# Fitting a nanobody to a FAS1 domain

How can one binder satisfy a surface where oily side chains, charges and exposed backbone lie side by side? Burying nonpolar groups pays, but polar groups stripped of water need new partners. That was the problem posed by our target, a FAS1 domain-containing protein.

Target sequence: MDIVDTAVSAGNFTTLVAAVKAADLVETLKGAGPFTVFAPTDAAFEALPAGTIDDLLKPENKAKLASILTYHVVAGKVMSTDLSDGMTPDTVNGETITIKTEGGVTINGTTVSTADIEADNGVIHVVDAVLMPKG

Starting nanobody: DVQLQESGGGSVQAGGSLTLSCTASGLVSDILAMGWYRQAPGKERELIATILDNGKEIYKDSVQGRFIITRDNTGDNTKSTVTLQMNRLKPEDTAVYYCNTLDVRRGVRTWGQGTRVTVSS

Predicted starting complex, target first:
Amino acid sequence: MDIVDTAVSAGNFTTLVAAVKAADLVETLKGAGPFTVFAPTDAAFEALPAGTIDDLLKPENKAKLASILTYHVVAGKVMSTDLSDGMTPDTVNGETITIKTEGGVTINGTTVSTADIEADNGVIHVVDAVLMPKG
Amino acid sequence: DVQLQESGGGSVQAGGSLTLSCTASGLVSDILAMGWYRQAPGKERELIATILDNGKEIYKDSVQGRFIITRDNTGDNTKSTVTLQMNRLKPEDTAVYYCNTLDVRRGVRTWGQGTRVTVSS
């Protein structure tokens, strides 16, 4: 199963999958890859201010939604064992994320709750909050 | 490896338009994204616009609606060309603009030499 199908089958990424569809990123993430995806759970999306995801899902916000979603994607296969404290990899969005590994793995201070979920075209790391690019 | 050739740029008055072009050649089948960053004097390089292999466009908020990125996919699998149409230019758009490509397998970006854009008030 690819990354998209893996997220669908897990059952707790329903908002992420809907957002990926709305931003027209399904075909990209089903591509050959490899991709590394930091996947927020449905609970992570629920923690956003009320109305935030509903606004982003509006057609006029497709570009902004795509910018946010591609901030969760790193090209290449990055397993937790590949991470070094303080590294700042580029995302597909083009902005960097900051990784810390002391006491567990965080991305911009956001906790990775489950790492190294392998898919046919990459790897998923589950995060407990939505990563927001600076814009 | 991917080789980048940039063109376009120059000087215009505020309110004017310019078009930048970037052609990637070589191992272009692994390109996930192409686009432009810019760097003004004394500032960090910032993302401006990116286009994905499926045509999806991503813009920095400050250029949304003024800049248009397009990709030319007309049948030549050995090259990939993108253009950046920059409209309603402002003095704060003055920078060196760098074309870049993102290799999906290696996760690395290739950068052009840079194209200077100067917008006079």

Every structure and binding outcome here was predicted, and none was measured. Each variant was compared with the parent sequence, the best design up to that point. Residues were numbered sequentially along each chain, without an antibody numbering scheme.

## 1. V104→I and G107→A

We began in the nanobody's CDR3. V104 lay against target G33 and F35 and shared a backbone hydrogen bond with target G76, while G107 grazed target A75 and G76.

Predicted binding was sharply reduced. No reliable binding geometry emerged, leaving the cost of these small additions unexplained.

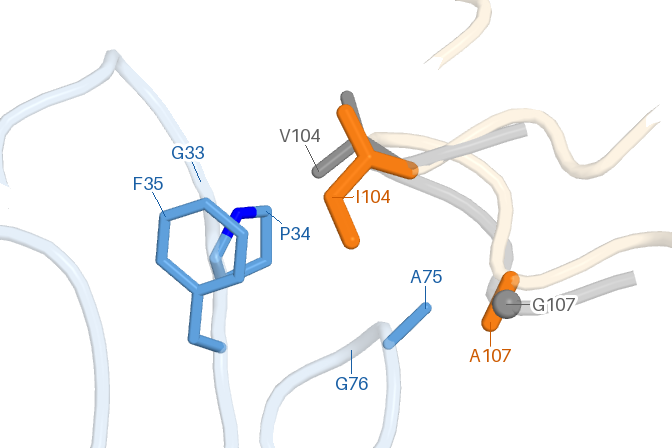
V104→I and G107→A near target G33, F35, A75 and G76, with old side chains gray, new ones orange and target residues blue. Throughout, dashed lines are the polar contacts of just the one model drawn; some don't hold up in repeat predictions, and the text doesn't count them.

## 2. E57→Y, V104→H and R109→V

In CDR2, E57 brushed target A63. In CDR3, V104 covered target G33 and F35, while R109 formed a salt bridge with target D90 and hydrogen-bonded to the target backbone at T91 and V92.

The variant was predicted to impair binding severely and could not be placed with confidence. Valine cannot supply arginine's polar bonds, although any of the substitutions might have contributed.

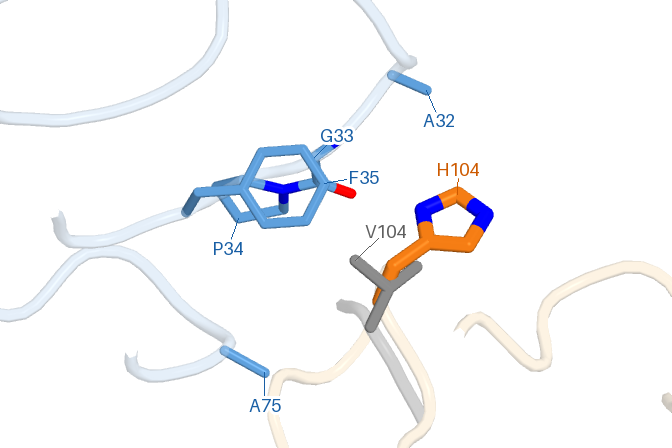
V104→H beside target G33, P34 and F35.

## 3. L52→K, R105→W and R109→N

L52 in CDR2 lightly touched target L25, T28, T70 and V92. In CDR3, R105 rested on target P34 and R109 paired with target D90.

Predicted binding was again greatly reduced, with no dependable pose. Placing a charge near nonpolar groups and removing a salt bridge were both plausible costs.

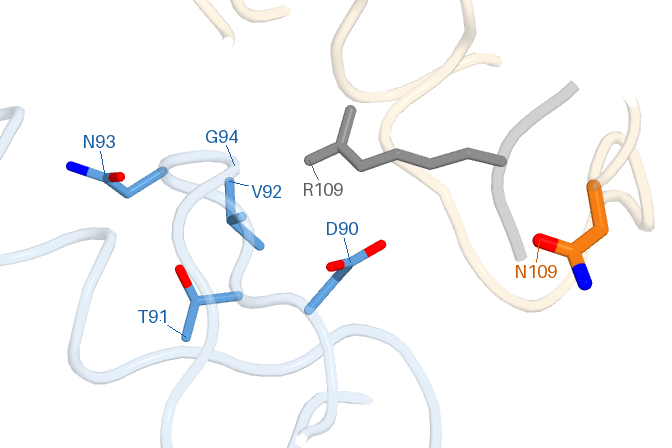
R109→N overlaid on the parent's pose, near target D90, T91 and V92.

## 4. L52→Y, D53→E and L102→N

In CDR2, L52 and D53 both skimmed target T28, while L102 in CDR3 sat against target A75 and V92.

Together, these substitutions were predicted to destabilize the complex greatly. Its arrangement was uncertain, but a polar amide at 102 may have been a poor match for leucine's nonpolar partners.

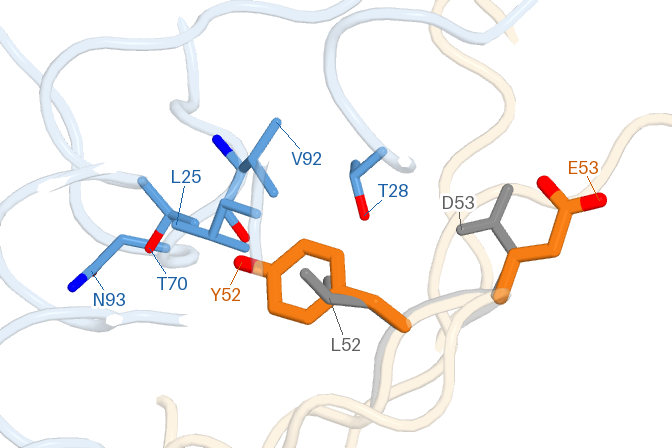
L52→Y and D53→E overlaid on the parent's pose, near target L25, T28, T70 and V92.

## 5. V104→I

What about lengthening only V104, the CDR3 residue lying on target G33 and F35?

Predicted binding was essentially unchanged. Isoleucine kept those contacts and the backbone bond to target G76, and also reached target A75. The extra carbon apparently fitted without clear benefit, so the parent sequence stayed.

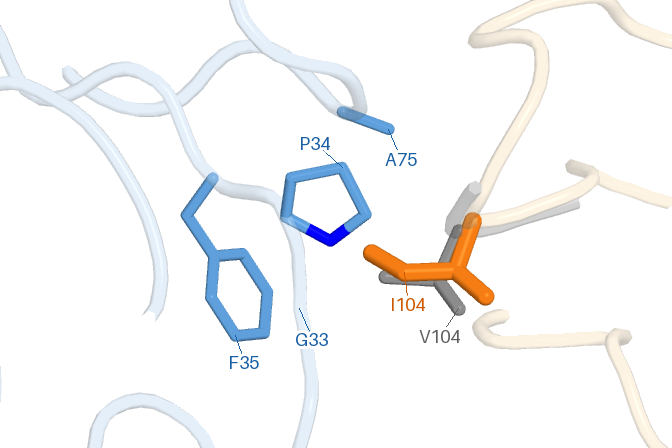
V104→I among target G33, P34, F35 and A75.

## 6. L52→Y, D53→E and N54→K

Within CDR2, L52 and D53 made only glancing contacts, whereas N54 hydrogen-bonded to target T28 and the backbone of target D24.

Predicted binding was reduced, and no trustworthy pose was found. All the replacements were larger, so crowding was one possible cause.

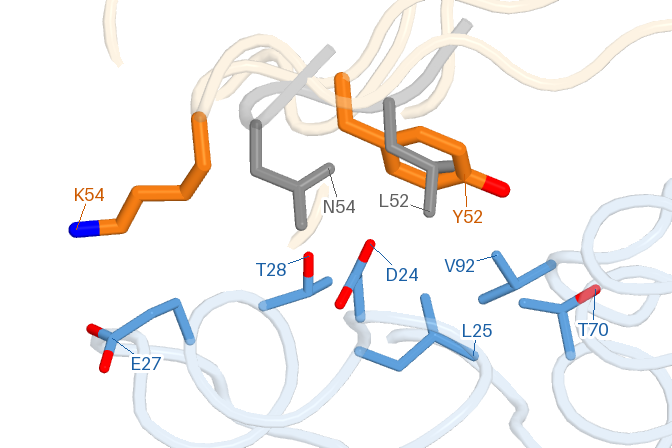
L52→Y and N54→K near target D24, L25, E27 and T28.

## 7. N54→R, V104→S and R109→Y

This variant altered N54, bonded to target D24 and T28; V104, seated on target G33 and F35; and R109, paired with target D90.

It was predicted to impair binding heavily. Without a credible pose, we could only suspect that disturbing polar and nonpolar contacts together cost too much.

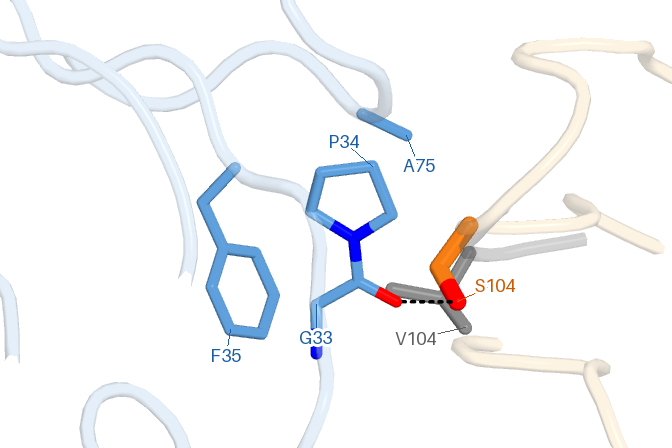
V104→S beside target G33, F35 and A75.

## 8. K56→Q, G107→A and V108→I

K56 in CDR2 leaned on target A66. In CDR3, G107 scarcely reached target A75 and G76, and V108 had no consistent partner.

Predicted binding was improved, and this became the parent sequence. Q56 contacted target K62 and A66, A107 settled against target A75, and I108 still had no steady contact. Nanobody I58 gained target A66, although L32 lost target F35 and V104 lost its backbone bond to target G76. Removing a positive charge near target K62 may have helped, as may alanine's added methyl, but their effects could not be separated.

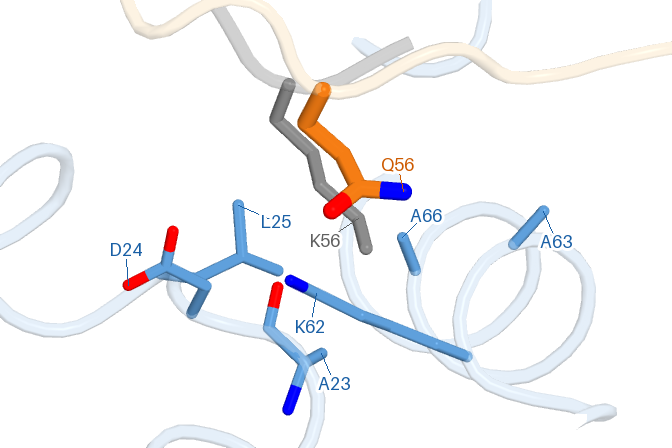
K56→Q near target D24, K62 and A66.

## 9. Q56→E and A107→G

Q56, touching target K62 and A66, became an acid, while A107, touching target A75, reverted to glycine.

The pair was predicted to destabilize the complex. E56 made a salt bridge with target K62 but also approached the negative charge of target D24, and G107 retained only faint contact with target A75. Repulsion, lost packing or both probably outweighed the new bridge.

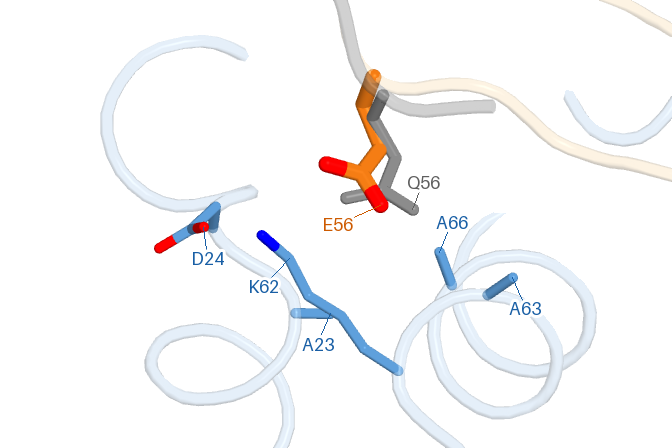
Q56→E with target D24, K62 and A66.

## 10. V104→I

V104 still rested on target G33 and F35, now in a parent carrying Q56, A107 and I108.

Here isoleucine was predicted to improve binding, and it was carried forward. It again added contact with target A75, perhaps more useful in the altered loop. Context evidently mattered: I104 had been neutral in the starting sequence and strongly unfavorable with A107 alone, a difference the contacts did not explain.

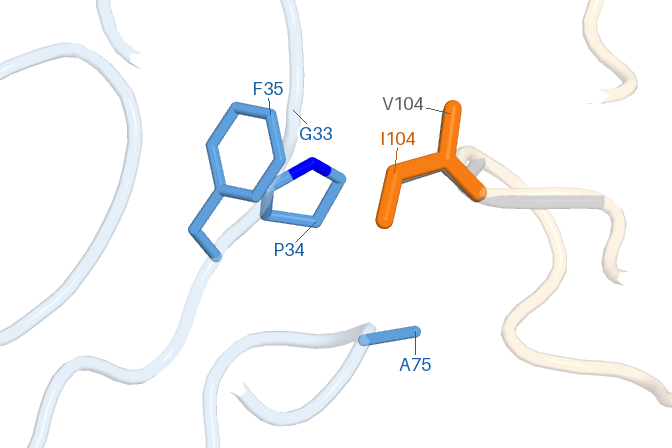
V104→I against target G33, F35 and A75.

## 11. Q56→M, I58→T and L102→Y

In this parent, CDR2 residues Q56 and I58 touched target A66 and S67 respectively, and L102 met target V92.

Predicted binding was greatly reduced. Yet M56 touched target K62 and A66, T58 kept target S67, and Y102 contacted target A75, T91 and V92, hydrogen-bonding to the backbone of the first. Elsewhere, nanobody D61 lost packing against target G135, and I104 against target G33. The bulky tyrosine may have shifted the fit, but it was not tested alone.

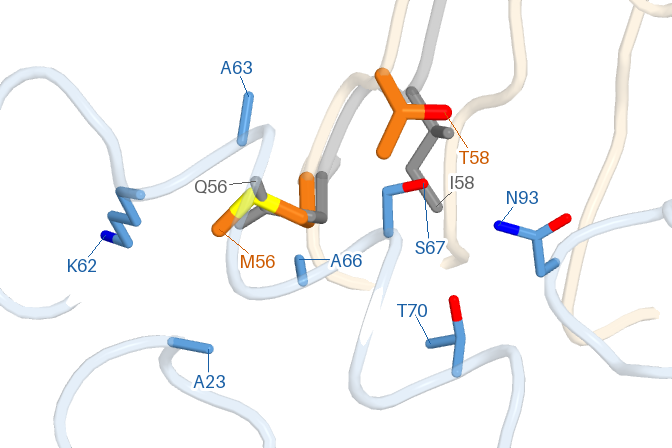
Q56→M and I58→T near target K62, A66, S67 and T70.

## 12. N54→Y and E57→R

In CDR2, N54 hydrogen-bonded to the backbone of target D24, and E57 just reached target A63.

The substitutions were predicted to stabilize the complex substantially, and both entered the parent sequence. Y54 traded that hydrogen bond for packing against target E27 and T28, while R57 remained peripheral. Nanobody D53 gained a hydrogen bond to target T28 and L32 recovered target F35, though framework Y37 and L47 lost contacts with target G94. An aromatic ring covering the helix was a plausible reason, but the charge reversal at 57 may also have contributed.

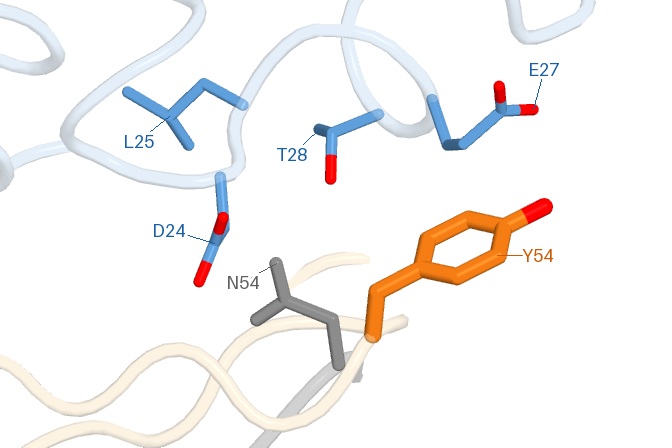
N54→Y beside target D24, E27 and T28.

## 13. I58→L and R109→T

I58 lay along the target helix at A66, S67 and T70, while R109 held the target loop from D90 to V92.

Predicted binding was markedly reduced. L58 lost target T70, T109 had no lasting contact, and framework D61 lost its salt bridge to target K64. Threonine was probably too short to reach the loop, and leucine's different branching may have added to the cost.

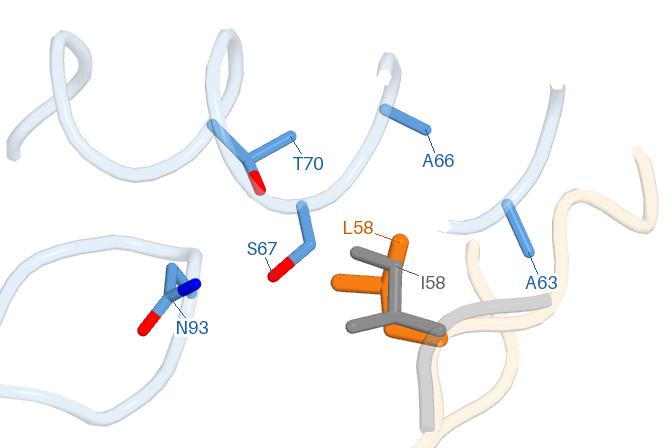
I58→L alongside target A66, S67 and T70.

## 14. R109→Y

This substitution isolated R109, with its salt bridge to target D90 and hydrogen bonds to the backbone of target T91 and V92.

Tyrosine was predicted to impair binding. It still touched target D90 but made none of those polar bonds, and L102 lost target V92. Bulk apparently could not replace arginine's charge and hydrogen-bond donors.

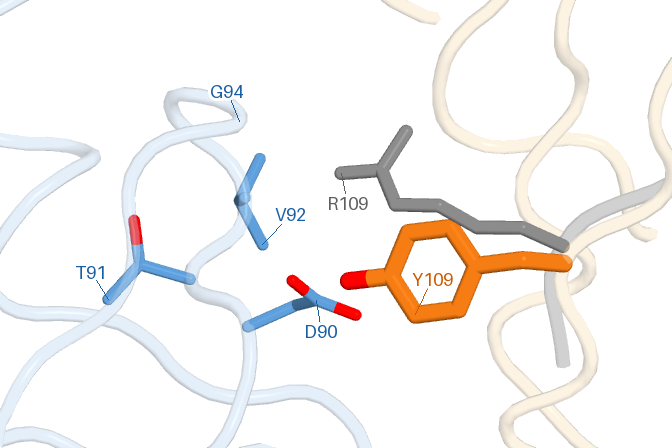
R109→Y near target D90, T91 and V92.

## 15. D53→N

D53 in CDR2, touching and hydrogen-bonding to target T28, was exchanged for its neutral amide.

Predicted binding was about the same, so the parent was retained. N53 kept the hydrogen bond, suggesting that the charge was dispensable. Nanobody Q56 meanwhile exchanged target D24 and T28 for target A66.

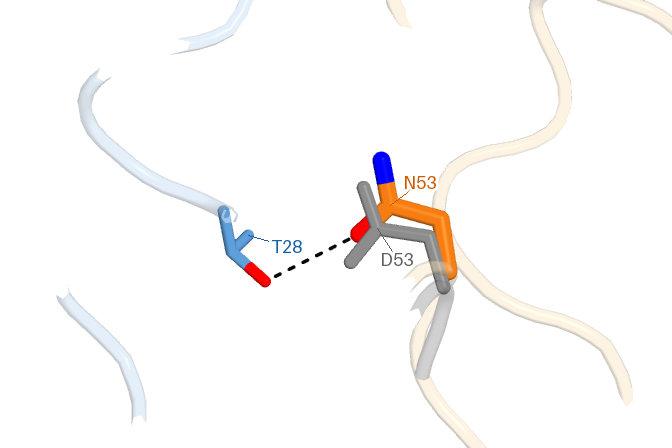
D53→N beside target T28.

## 16. L52→Y

L52 made only light contact with target L25, T70 and V92. Was there room for a ring?

Tyrosine alone was predicted to destabilize the complex severely, leaving no convincing pose. Crowding was a likely cause, consistent with the earlier variants carrying Y52. Light contact need not mean spare room.

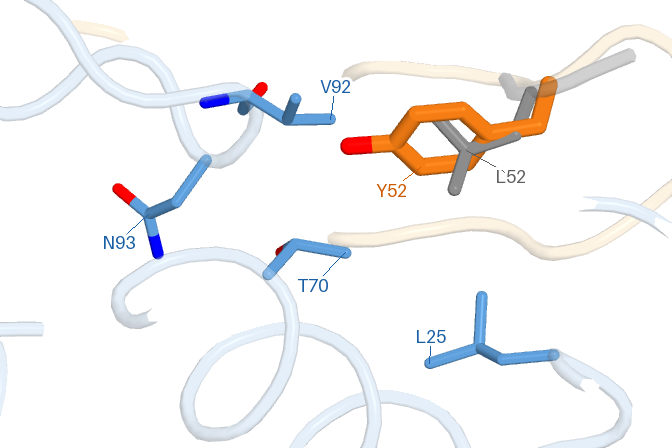
L52→Y overlaid on the parent's pose, near target L25, T70 and V92.

## What this target wanted

The best design was variant 12, carrying N54→Y, K56→Q, E57→R, V104→I, G107→A and V108→I. Its predicted binding was greatly improved over the start, and its interface was modelled with confidence.

Final nanobody: DVQLQESGGGSVQAGGSLTLSCTASGLVSDILAMGWYRQAPGKERELIATILDYGQRIYKDSVQGRFIITRDNTGDNTKSTVTLQMNRLKPEDTAVYYCNTLDIRRAIRTWGQGTRVTVSS

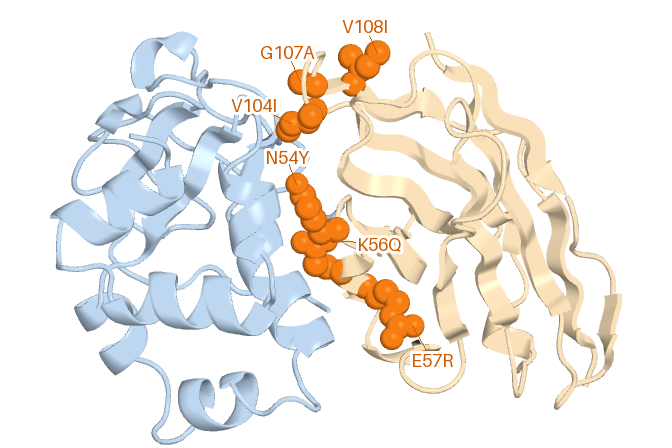
The final complex, with the target pale blue, the nanobody pale orange and side chains differing from the start as orange spheres.

The predictions favored modest nonpolar side chains over the target patch of G33, F35, A75 and V92, supplied by nanobody L32, L102, I104 and A107. Beside that patch they favored arginine at 109, pairing with target D90 and bonding to the neighboring backbone.

Along the target helices, the preferred CDR2 offered a hydrogen-bonding aspartate or asparagine at 53, an aromatic ring at 54, neutral glutamine at 56 and isoleucine at 58, although the last three positions were only changed alongside others. Framework D61 added a salt bridge to target K64.

The predictions argued against replacing R109 or putting tyrosine at 52. Less directly, they disfavored lysine at 52, an acid at 56, asparagine or tyrosine at 102, and polar residues at 104. They also favored retesting a tolerated substitution once its neighbors had changed.